# Shaping a Nanobody Against a RuvB-like Helicase

A proline embedded in a helix marks the site studied here, a largely helical surface of a jawed-vertebrate RuvB-like helicase on which aliphatic side chains are bordered by charged ones. All structures and binding outcomes were computed, and none came from an assay.

Target sequence: MPMLEREIIKIRAQTEGISISEEALNHLGEIGTKTTLRYSVQLLTPANLLAKINGKDSIEKEHVEEISELFYDAKSSAKILADQQDKYMK

Starting nanobody: QVQLVESGGGLVQAGDSLRLSCAASGRTEDDFADGWFRQALGKEREFVAVIILIINRPYYTDSVKGRFTISRDNAKNTVYLQMNSLKPEDTAVYYCARSSGRSTSGRSVTAAFDYWGQGTQVTVSS

Backbone model:
């Protein structure tokens, strides 16, 4: 249920001292439902840094969207490169 | 404990290019972001460029967009700042910094960074 995952994510944000808008929090809850709660919680720290880079006091929905899209692609790409490097270097 | 050492600073003329390097040593498993910051005389330290490592995406302060490029060499555990078309306004002490992702208090980009180098002076004359 997105409400339960939303509340767990909210508690984690509070514990880390991360300010997050209601819309962004709802979006993270939806992401967690469609993927995993662990994945959605992992987005908080990079989204928070992105908010600061953009001069915002709180994580907005746009920050979550940017991080979630790029986080998955970058993680997959880094693994592929690491596997290829190991294979061809030894 | 991680130690960060900047190099490549110096005195150059407006329009010149300069490349800063930041070599990291010591053990760390918590590489979340790398950054370059600068502090001009009489001003507060400001972010210049940041890479968020897990998405491999660079971000720049407005005044350096199109002129500066942050990059990293994972094999050497080294972060670079390529500075092109330098202006006198770029004169500052440049610091490299690293974030473990555990420091979240404060409102500034600077507050997110745990480890800091000692700084390297960049001076751009007219």
């Amino acid at each position: 249920m997105p409400m339960l995952e939303r509340e767990i994510i909210k508690i984690r944000a509070q514990t880390e001292g991360i300010s997050i808008s209601e819309e962004a929090l709802n979006h993270l809850g939806e992401i967690g439902t469609k993927t995993t709660l662990r994945y959605s919680v992992q987005l908080l720290t990079p989204a928070n840094l992105l908010a600061k880079i953009n001069g915002k006091d709180s994580i907005e929905k746009e920050h979550v969207e940017e991080i979630s899209e790029l986080f998955y692609d970058a993680k997959s790409s880094a693994k592929i490169l690491a596997d290829q490097q190991d294979k061809y270097m030894k | 404990q991680v130690q960060l050492v900047e190099s490549g600073g110096g005195l150059v003329q407006a329009g010149d290019s300069l490349r800063l390097s930041c070599a990291a040593s010591g053990r760390t498993e918590d590489d979340f972001a790398d950054g370059w910051f600068r502090q001009a005389l009489g001003k507060e330290r400001e972010f210049v460029a940041v890479i968020i490592l897990i998405i491999n995406r660079p971000y720049y302060t407005d005044s350096v967009k199109g002129r500066f490029t942050i990059s990293r060499d994972n094999a050497k555990n080294t972060v670079y700042l390529q500075m092109n078309s330098l202006k006198p306004e770029d004169t500052a002490v440049y610091y490299c910094a690293r974030s473990s992702g555990r420091s979240t208090s404060g409102r500034s980009v600077t507050a997110a960074f745990d480890y800091w180098g000692q700084g390297t002076q960049v001076t751009v004359s007219s």

Numbering is sequential along each chain, rather than by an antibody scheme. Mutated residues belong to the nanobody, and their contact partners to the target. Each variant was made from, and compared with, the working design, the best obtained up to that point.

## I55E/F113W

Ile55 in CDR2 rested against the target's Leu70 and Phe71, while Phe113 in CDR3 grazed Leu49. The variant's predicted affinity decreased sharply, and no reliable complex emerged. A carboxylate probably suited the nonpolar patch poorly, although the larger tryptophan may also have interfered.

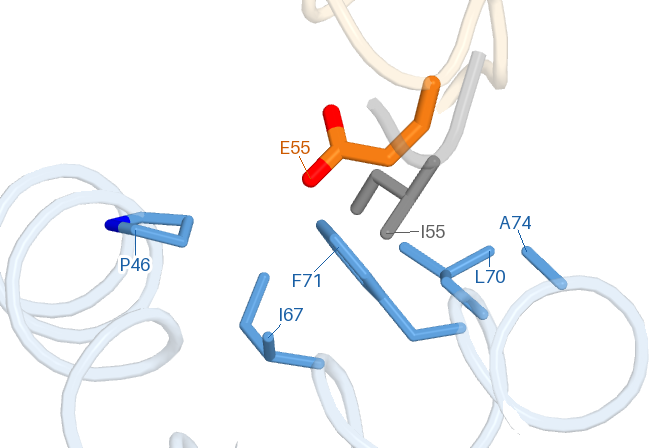
I55E near Leu70 and Phe71, with the old side chain gray, the new one orange and target residues blue. Throughout, dashed lines are the polar contacts of just the one model drawn; a bond that most other predictions lack is treated as absent in the text.

## Y59G/G106A

Tyr59 in CDR2 lay against Leu50, Ile53 and Glu66, hydrogen-bonding to the last, and the backbone of Gly106 in CDR3 bonded to Lys52. With Y59G/G106A, modelled binding came out far weaker than for the working design, with no dependable placement. Removing the ring presumably left a cavity, while alanine may have constrained the loop.

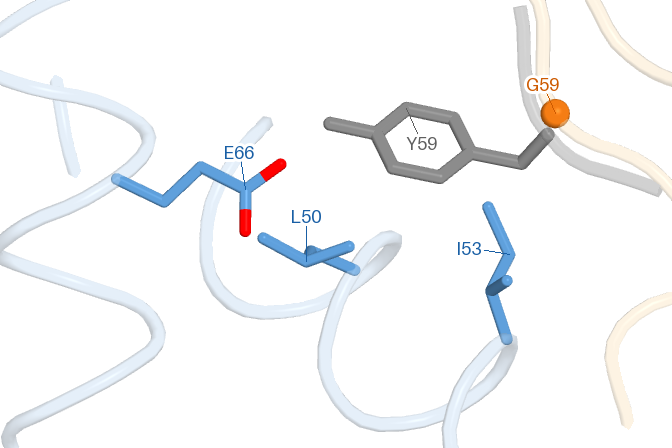
Y59G, overlaid on the earlier design's pose, beside Leu50, Ile53 and Glu66.

## S105E/V109N

In CDR3, Ser105 brushed Lys52, and Val109 sat against Lys52 and Ile53. The sequence containing S105E/V109N was predicted to bind much more loosely, in an uncertain orientation. Any attraction between glutamate and lysine may have been outweighed by placing a polar amide against Ile53.

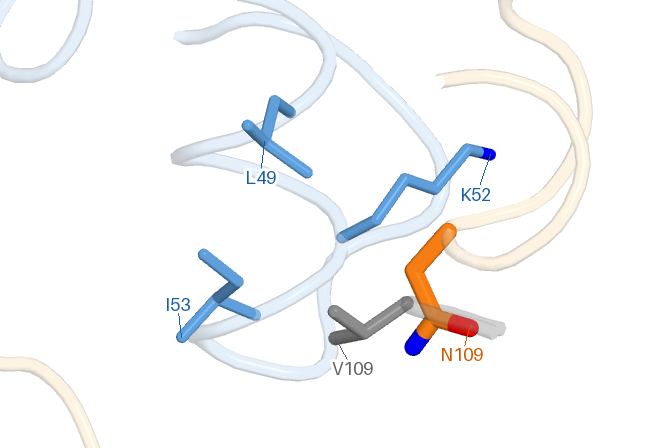
V109N beside Leu49, Lys52 and Ile53.

## Y59F/T104K

Tyr59 supplied the hydrogen bond to Glu66, while Thr104 in CDR3 touched Ile18 and bonded to Lys52 and the Glu16 backbone. Of the working design and this variant, the better predicted binder was the working design, by far. The variant's position was unresolved. Loss of the tyrosine hydroxyl or repulsion between the new lysine and Lys52 could have been responsible.

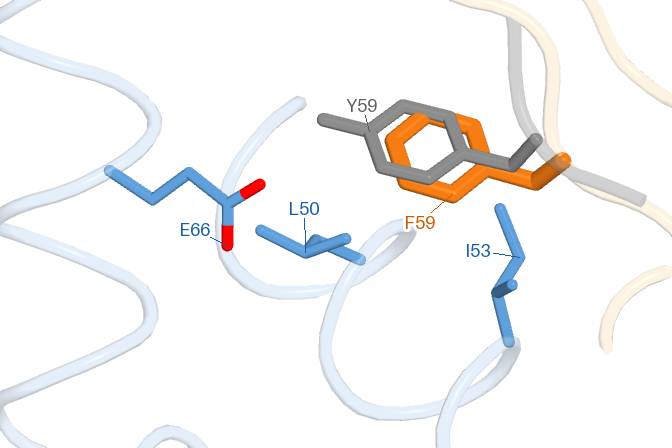
Y59F beside Leu50, Ile53 and Glu66.

## Y59R/R107D

Tyr59 covered Leu50 and Ile53, and Arg107 in CDR3 leaned on the target's Asp57. Computed affinity fell steeply, leaving no credible complex. Arginine could in principle pair with Glu66 but probably replaced the ring poorly, and the new aspartate may have repelled Asp57.

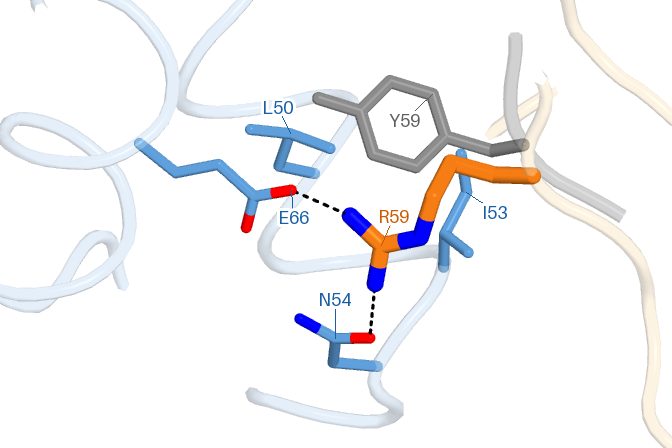
Y59R near Leu50, Ile53, Asn54 and Glu66.

## Y59L/G101Q

Tyr59 combined nonpolar and polar contacts, whereas Gly101 in CDR3 only skimmed Thr45. With Y59L/G101Q, predicted binding came out much weaker, and the nanobody could not be placed reliably. Hydrophobicity alone may have been insufficient at position 59, or glutamine may have crowded the loop.

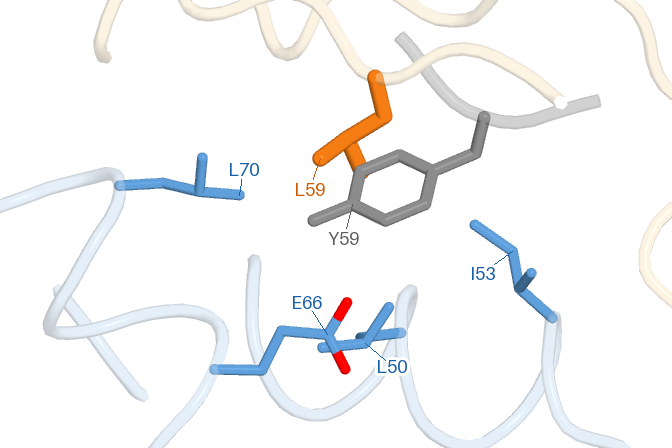
Y59L among Leu50, Ile53, Glu66 and Leu70.

## I54K/T104D

Ile54 in CDR2 contacted Pro46 and Phe71, and Thr104 lay by Glu16, Ile18 and Lys52. This sequence bound far more loosely in the model, without a settled orientation. Both charges were plausible liabilities, lysine facing nonpolar rings and aspartate approaching Glu16.

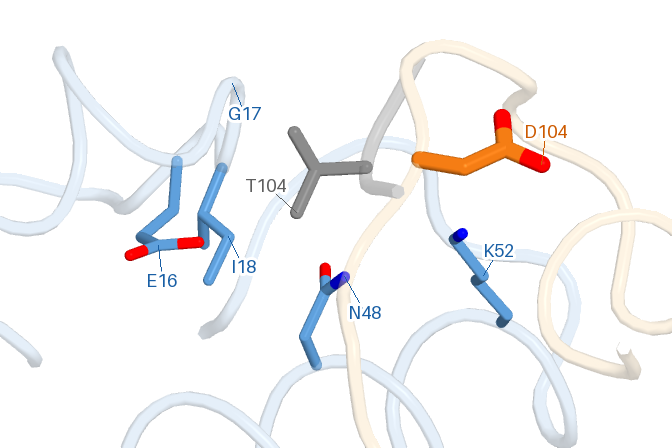
T104D near Glu16, Gly17, Ile18, Asn48 and Lys52.

## N56V/G101T

Asn56 in CDR2 had no persistent partner, and Gly101 lay just within reach of Thr45. Of the two designs, the working design was predicted to bind better, and the variant's placement was uncertain. The contacts offered little explanation, although β-branched residues can disfavor turns that asparagine and glycine permit.

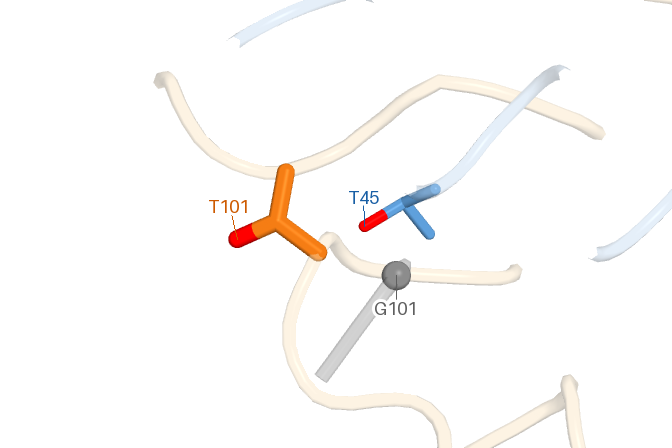
G101T beside Thr45.

## I52N/Y59K

Ile52 in CDR2 met Leu49, next to the Leu50 and Ile53 patch covered by Tyr59. Predicted affinity decreased greatly, and no trustworthy complex formed. Both mutations probably removed nonpolar cover from the same helix.

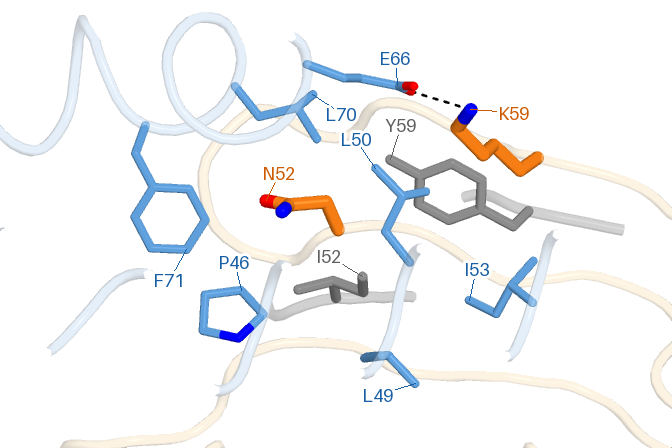
I52N/Y59K facing Leu49, Leu50, Ile53 and Glu66.

## I52P/N56S

Ile52 pressed on Leu49, while Asn56 made no lasting contact. With I52P/N56S, computed binding came out far weaker, with no well-defined arrangement. Proline, which lacks a backbone hydrogen-bond donor, may have distorted the start of CDR2.

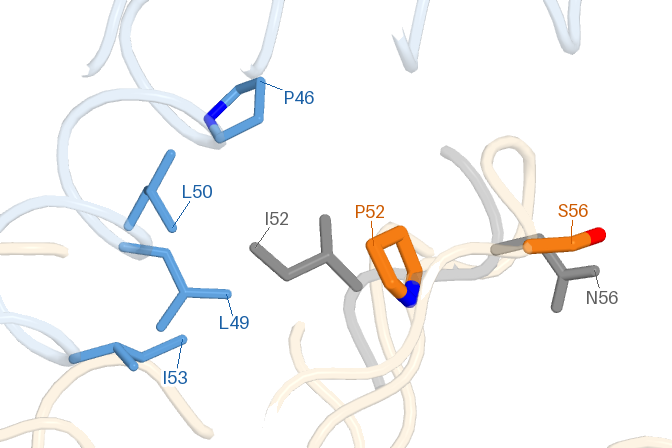
I52P/N56S with Pro46, Leu49, Leu50 and Ile53.

## F32Y/I55W

Phe32 in CDR1 lay over Thr45, Pro46 and Leu49, and Ile55 over Leu70 and Phe71. The sequence was predicted to bind much more loosely and had no reliable position. Tryptophan, the larger change, may have been too bulky for a space fitted to isoleucine.

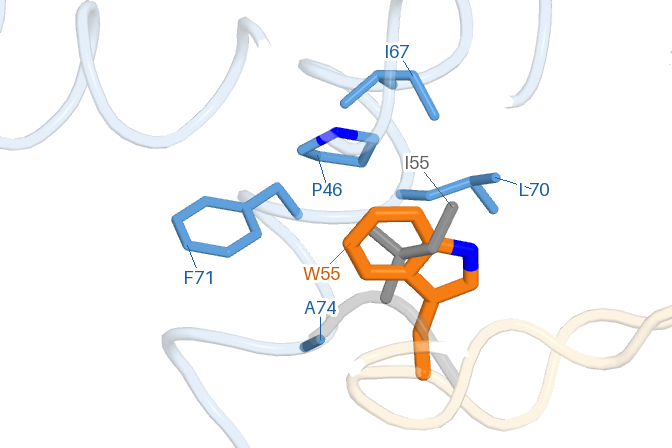
I55W near Pro46, Ile67, Leu70 and Phe71.

## I52L/F113W

Both Ile52 and, marginally, Phe113 touched Leu49. Between variant and working design, the prediction strongly favored the working design, and the variant's orientation remained doubtful. Shape may have mattered as much as hydrophobicity around Leu49, though neither mutation was tested alone.

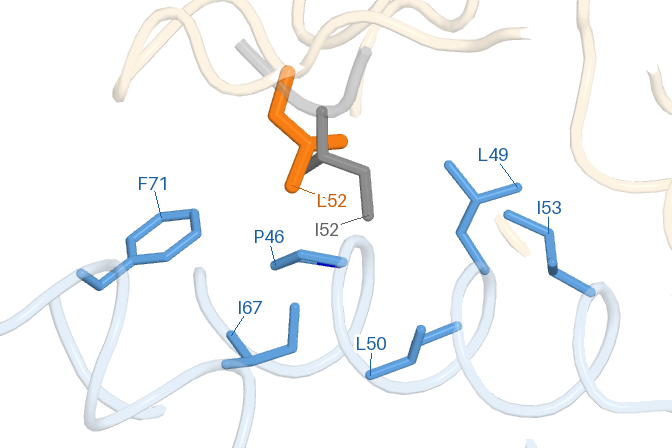
I52L near Pro46, Leu49, Leu50 and Ile53.

## F32Y/A112L

Phe32 covered Thr45, Pro46 and Leu49, while Ala112 in CDR3 scarcely reached Leu49 and Lys52. Predicted affinity increased greatly, and the variant became the working design.

Tyr32 kept the same partners, and Leu112 now packed against Leu49 and Lys52. The nanobody's Ser105 gained contact with Gly17, while the backbones of Thr104 and Gly106 lost their bonds to Lys52. Leucine plausibly filled space that alanine had left open, shielding Leu49 and probably the aliphatic stem of the lysine. Its contribution could not be separated from that of the tyrosine.

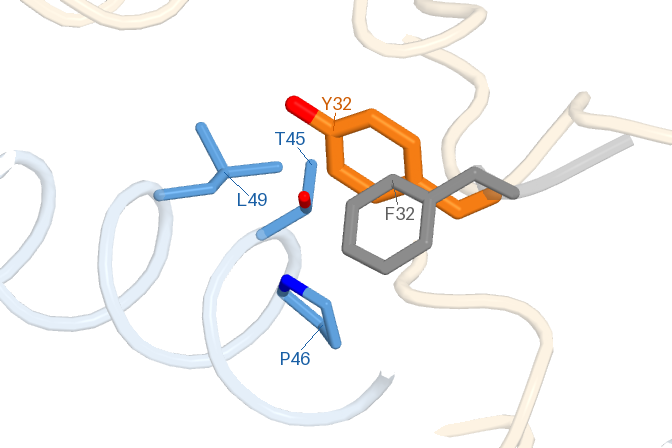
F32Y against Thr45, Pro46 and Leu49.

## S99L/T104A

Ser99 in CDR3 had no steady partner. Thr104 touched Ile18 and bonded to the Glu16 backbone and, through its own backbone, now to Asn48. With S99L/T104A, modelled binding came out stronger than for the working design, and both mutations were carried forward.

Leu99 settled on Thr45 and Leu49, whereas Ala104 only brushed Glu16, Gly17 and Asn48. The nanobody's Tyr32 lost contact with Leu49, and Ser105 with Gly17. Added nonpolar burial seemed to outweigh the lost hydrogen bonds, although alanine may itself have helped.

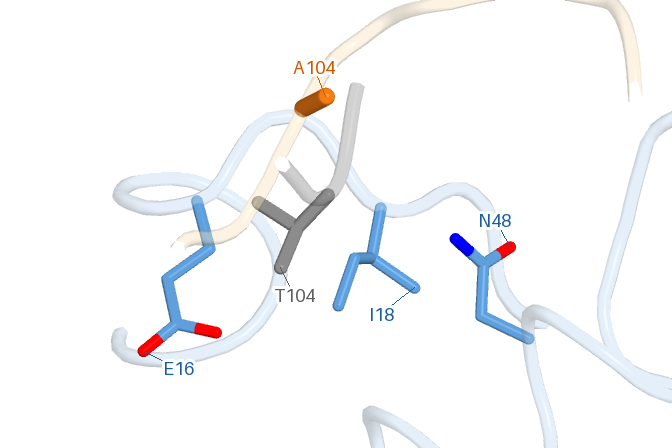
T104A near Glu16, Ile18 and Asn48.

## D30S/R107S

Asp30 in CDR1 made no sustained contact, and Arg107 now only grazed Lys52. The sequence was predicted to bind with essentially unchanged tightness and was not adopted. Each serine was as peripheral as its predecessor, suggesting that neither charge contributed much.

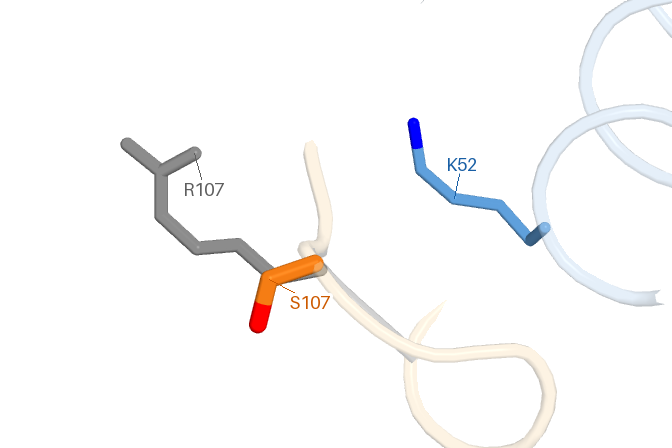
R107S beside Lys52.

## E29P/R107S

Glu29 in CDR1 lacked a regular partner, and Arg107 sat at the fringe of Lys52. Neither design was clearly the better predicted binder, so the working design stood. Pro29 remained disengaged and Ser107 marginal, consistent with both lying outside the core interface.

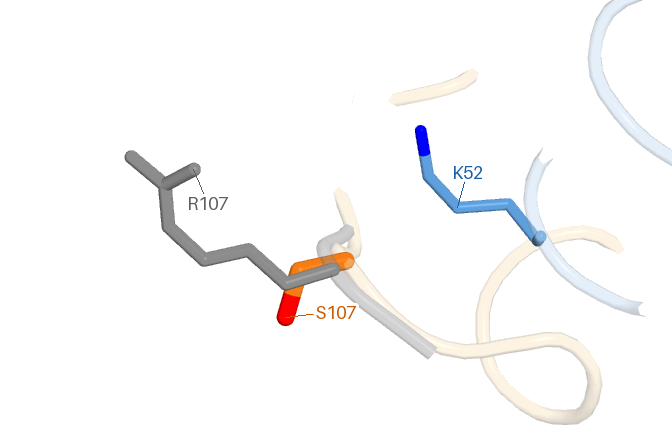
R107S next to Lys52.

## I54V/R57G

Ile54 now lightly touched Tyr39, Leu43, Ile67 and Leu70, while Arg57 in CDR2 formed salt bridges with Glu66 and Glu69. Computed affinity decreased sharply. Val54 found contacts on Pro46 and Phe71, but Gly57 engaged nothing consistently. Loss of the salt bridges was the likelier cause, perhaps compounded by a more flexible loop.

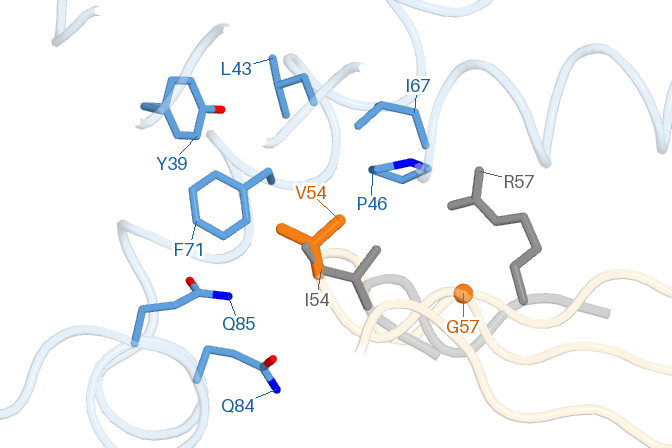
I54V/R57G with Tyr39, Leu43, Pro46, Ile67 and Phe71.

## S100T/T110V

Neither Ser100 nor Thr110, both in CDR3, contacted the target steadily. With S100T/T110V, predicted binding came out about equal to that of the working design, which was retained. The replacements also stayed clear of the target, probably leaving these conservative changes little to affect.

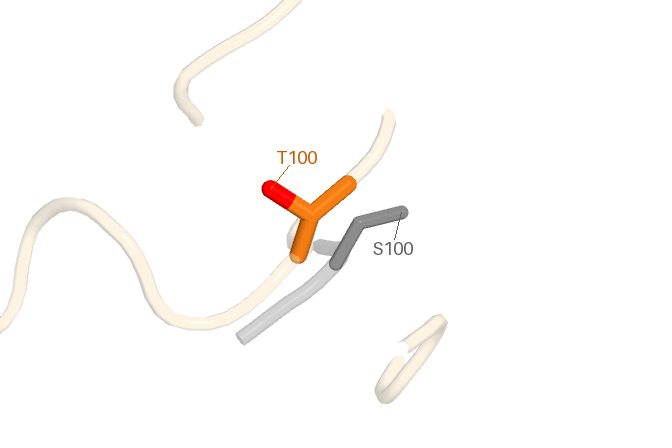
S100T, with no target residue close enough to be drawn.

## D31K/I54R

Asp31 in CDR1 had no stable partner, and Ile54 skimmed Tyr39, Leu43, Ile67 and Leu70. The sequence was predicted to bind more loosely and was set aside. Lys31 remained unengaged, while Arg54 lay against Leu43. Placing a charge on this nonpolar surface was probably costly, though the charge reversal at position 31 may have contributed.

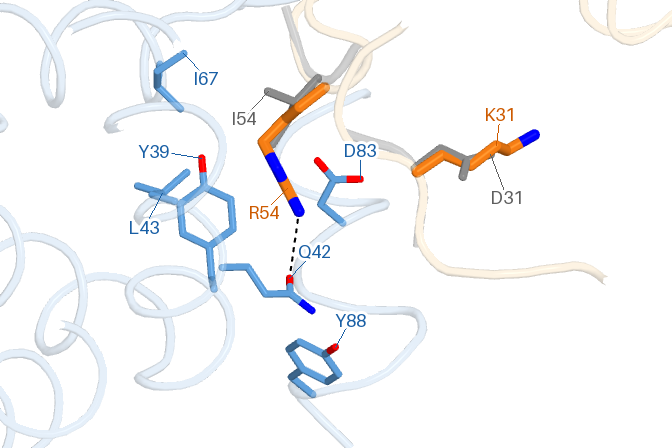
D31K/I54R with Tyr39, Gln42, Leu43 and Ile67.

## The final design and the demands of the site

The best design overall carried F32Y/S99L/T104A/A112L. It was predicted to bind far better than the starting nanobody, through a confidently modelled interface.

Final sequence: QVQLVESGGGLVQAGDSLRLSCAASGRTEDDYADGWFRQALGKEREFVAVIILIINRPYYTDSVKGRFTISRDNAKNTVYLQMNSLKPEDTAVYYCARLSGRSASGRSVTALFDYWGQGTQVTVSS

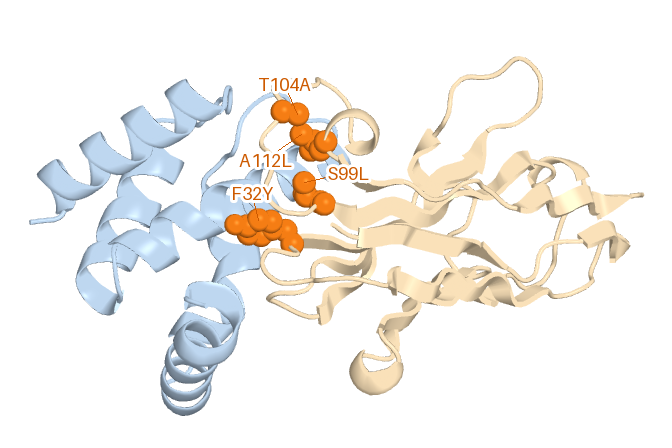
The final complex, with the target pale blue, the nanobody pale orange and the side chains that differ from the start as orange spheres.

The predictions favored close nonpolar coverage of the target's Leu49, supplied by the nanobody's Ile52, Leu99, Leu112 and Phe113. Around this center, an aromatic ring at position 32 covered Thr45 and Pro46, hydrophobic residues at 47, 50 and 109 enclosed Ile53, and isoleucines at 52 and 55 reached Ile67. The acidic edge suited Arg57, paired with Glu66 and Glu69, and Tyr59, which combined packing on Leu50 and Ile53 with a hydrogen bond to Glu66. Changes at positions 29, 30, 100, 107 and 110 mattered little in the improved design.

Because mutations came in pairs, individual assignments remained inferences. On balance, the predictions argued against replacing Ile52, Arg57 or Tyr59, introducing charge at 54, 55 or 104, making 109 polar, or placing tryptophan at 55 or 113. They favored well-fitted aliphatic side chains at the center, with charge kept at the rim, opposite a complementary partner.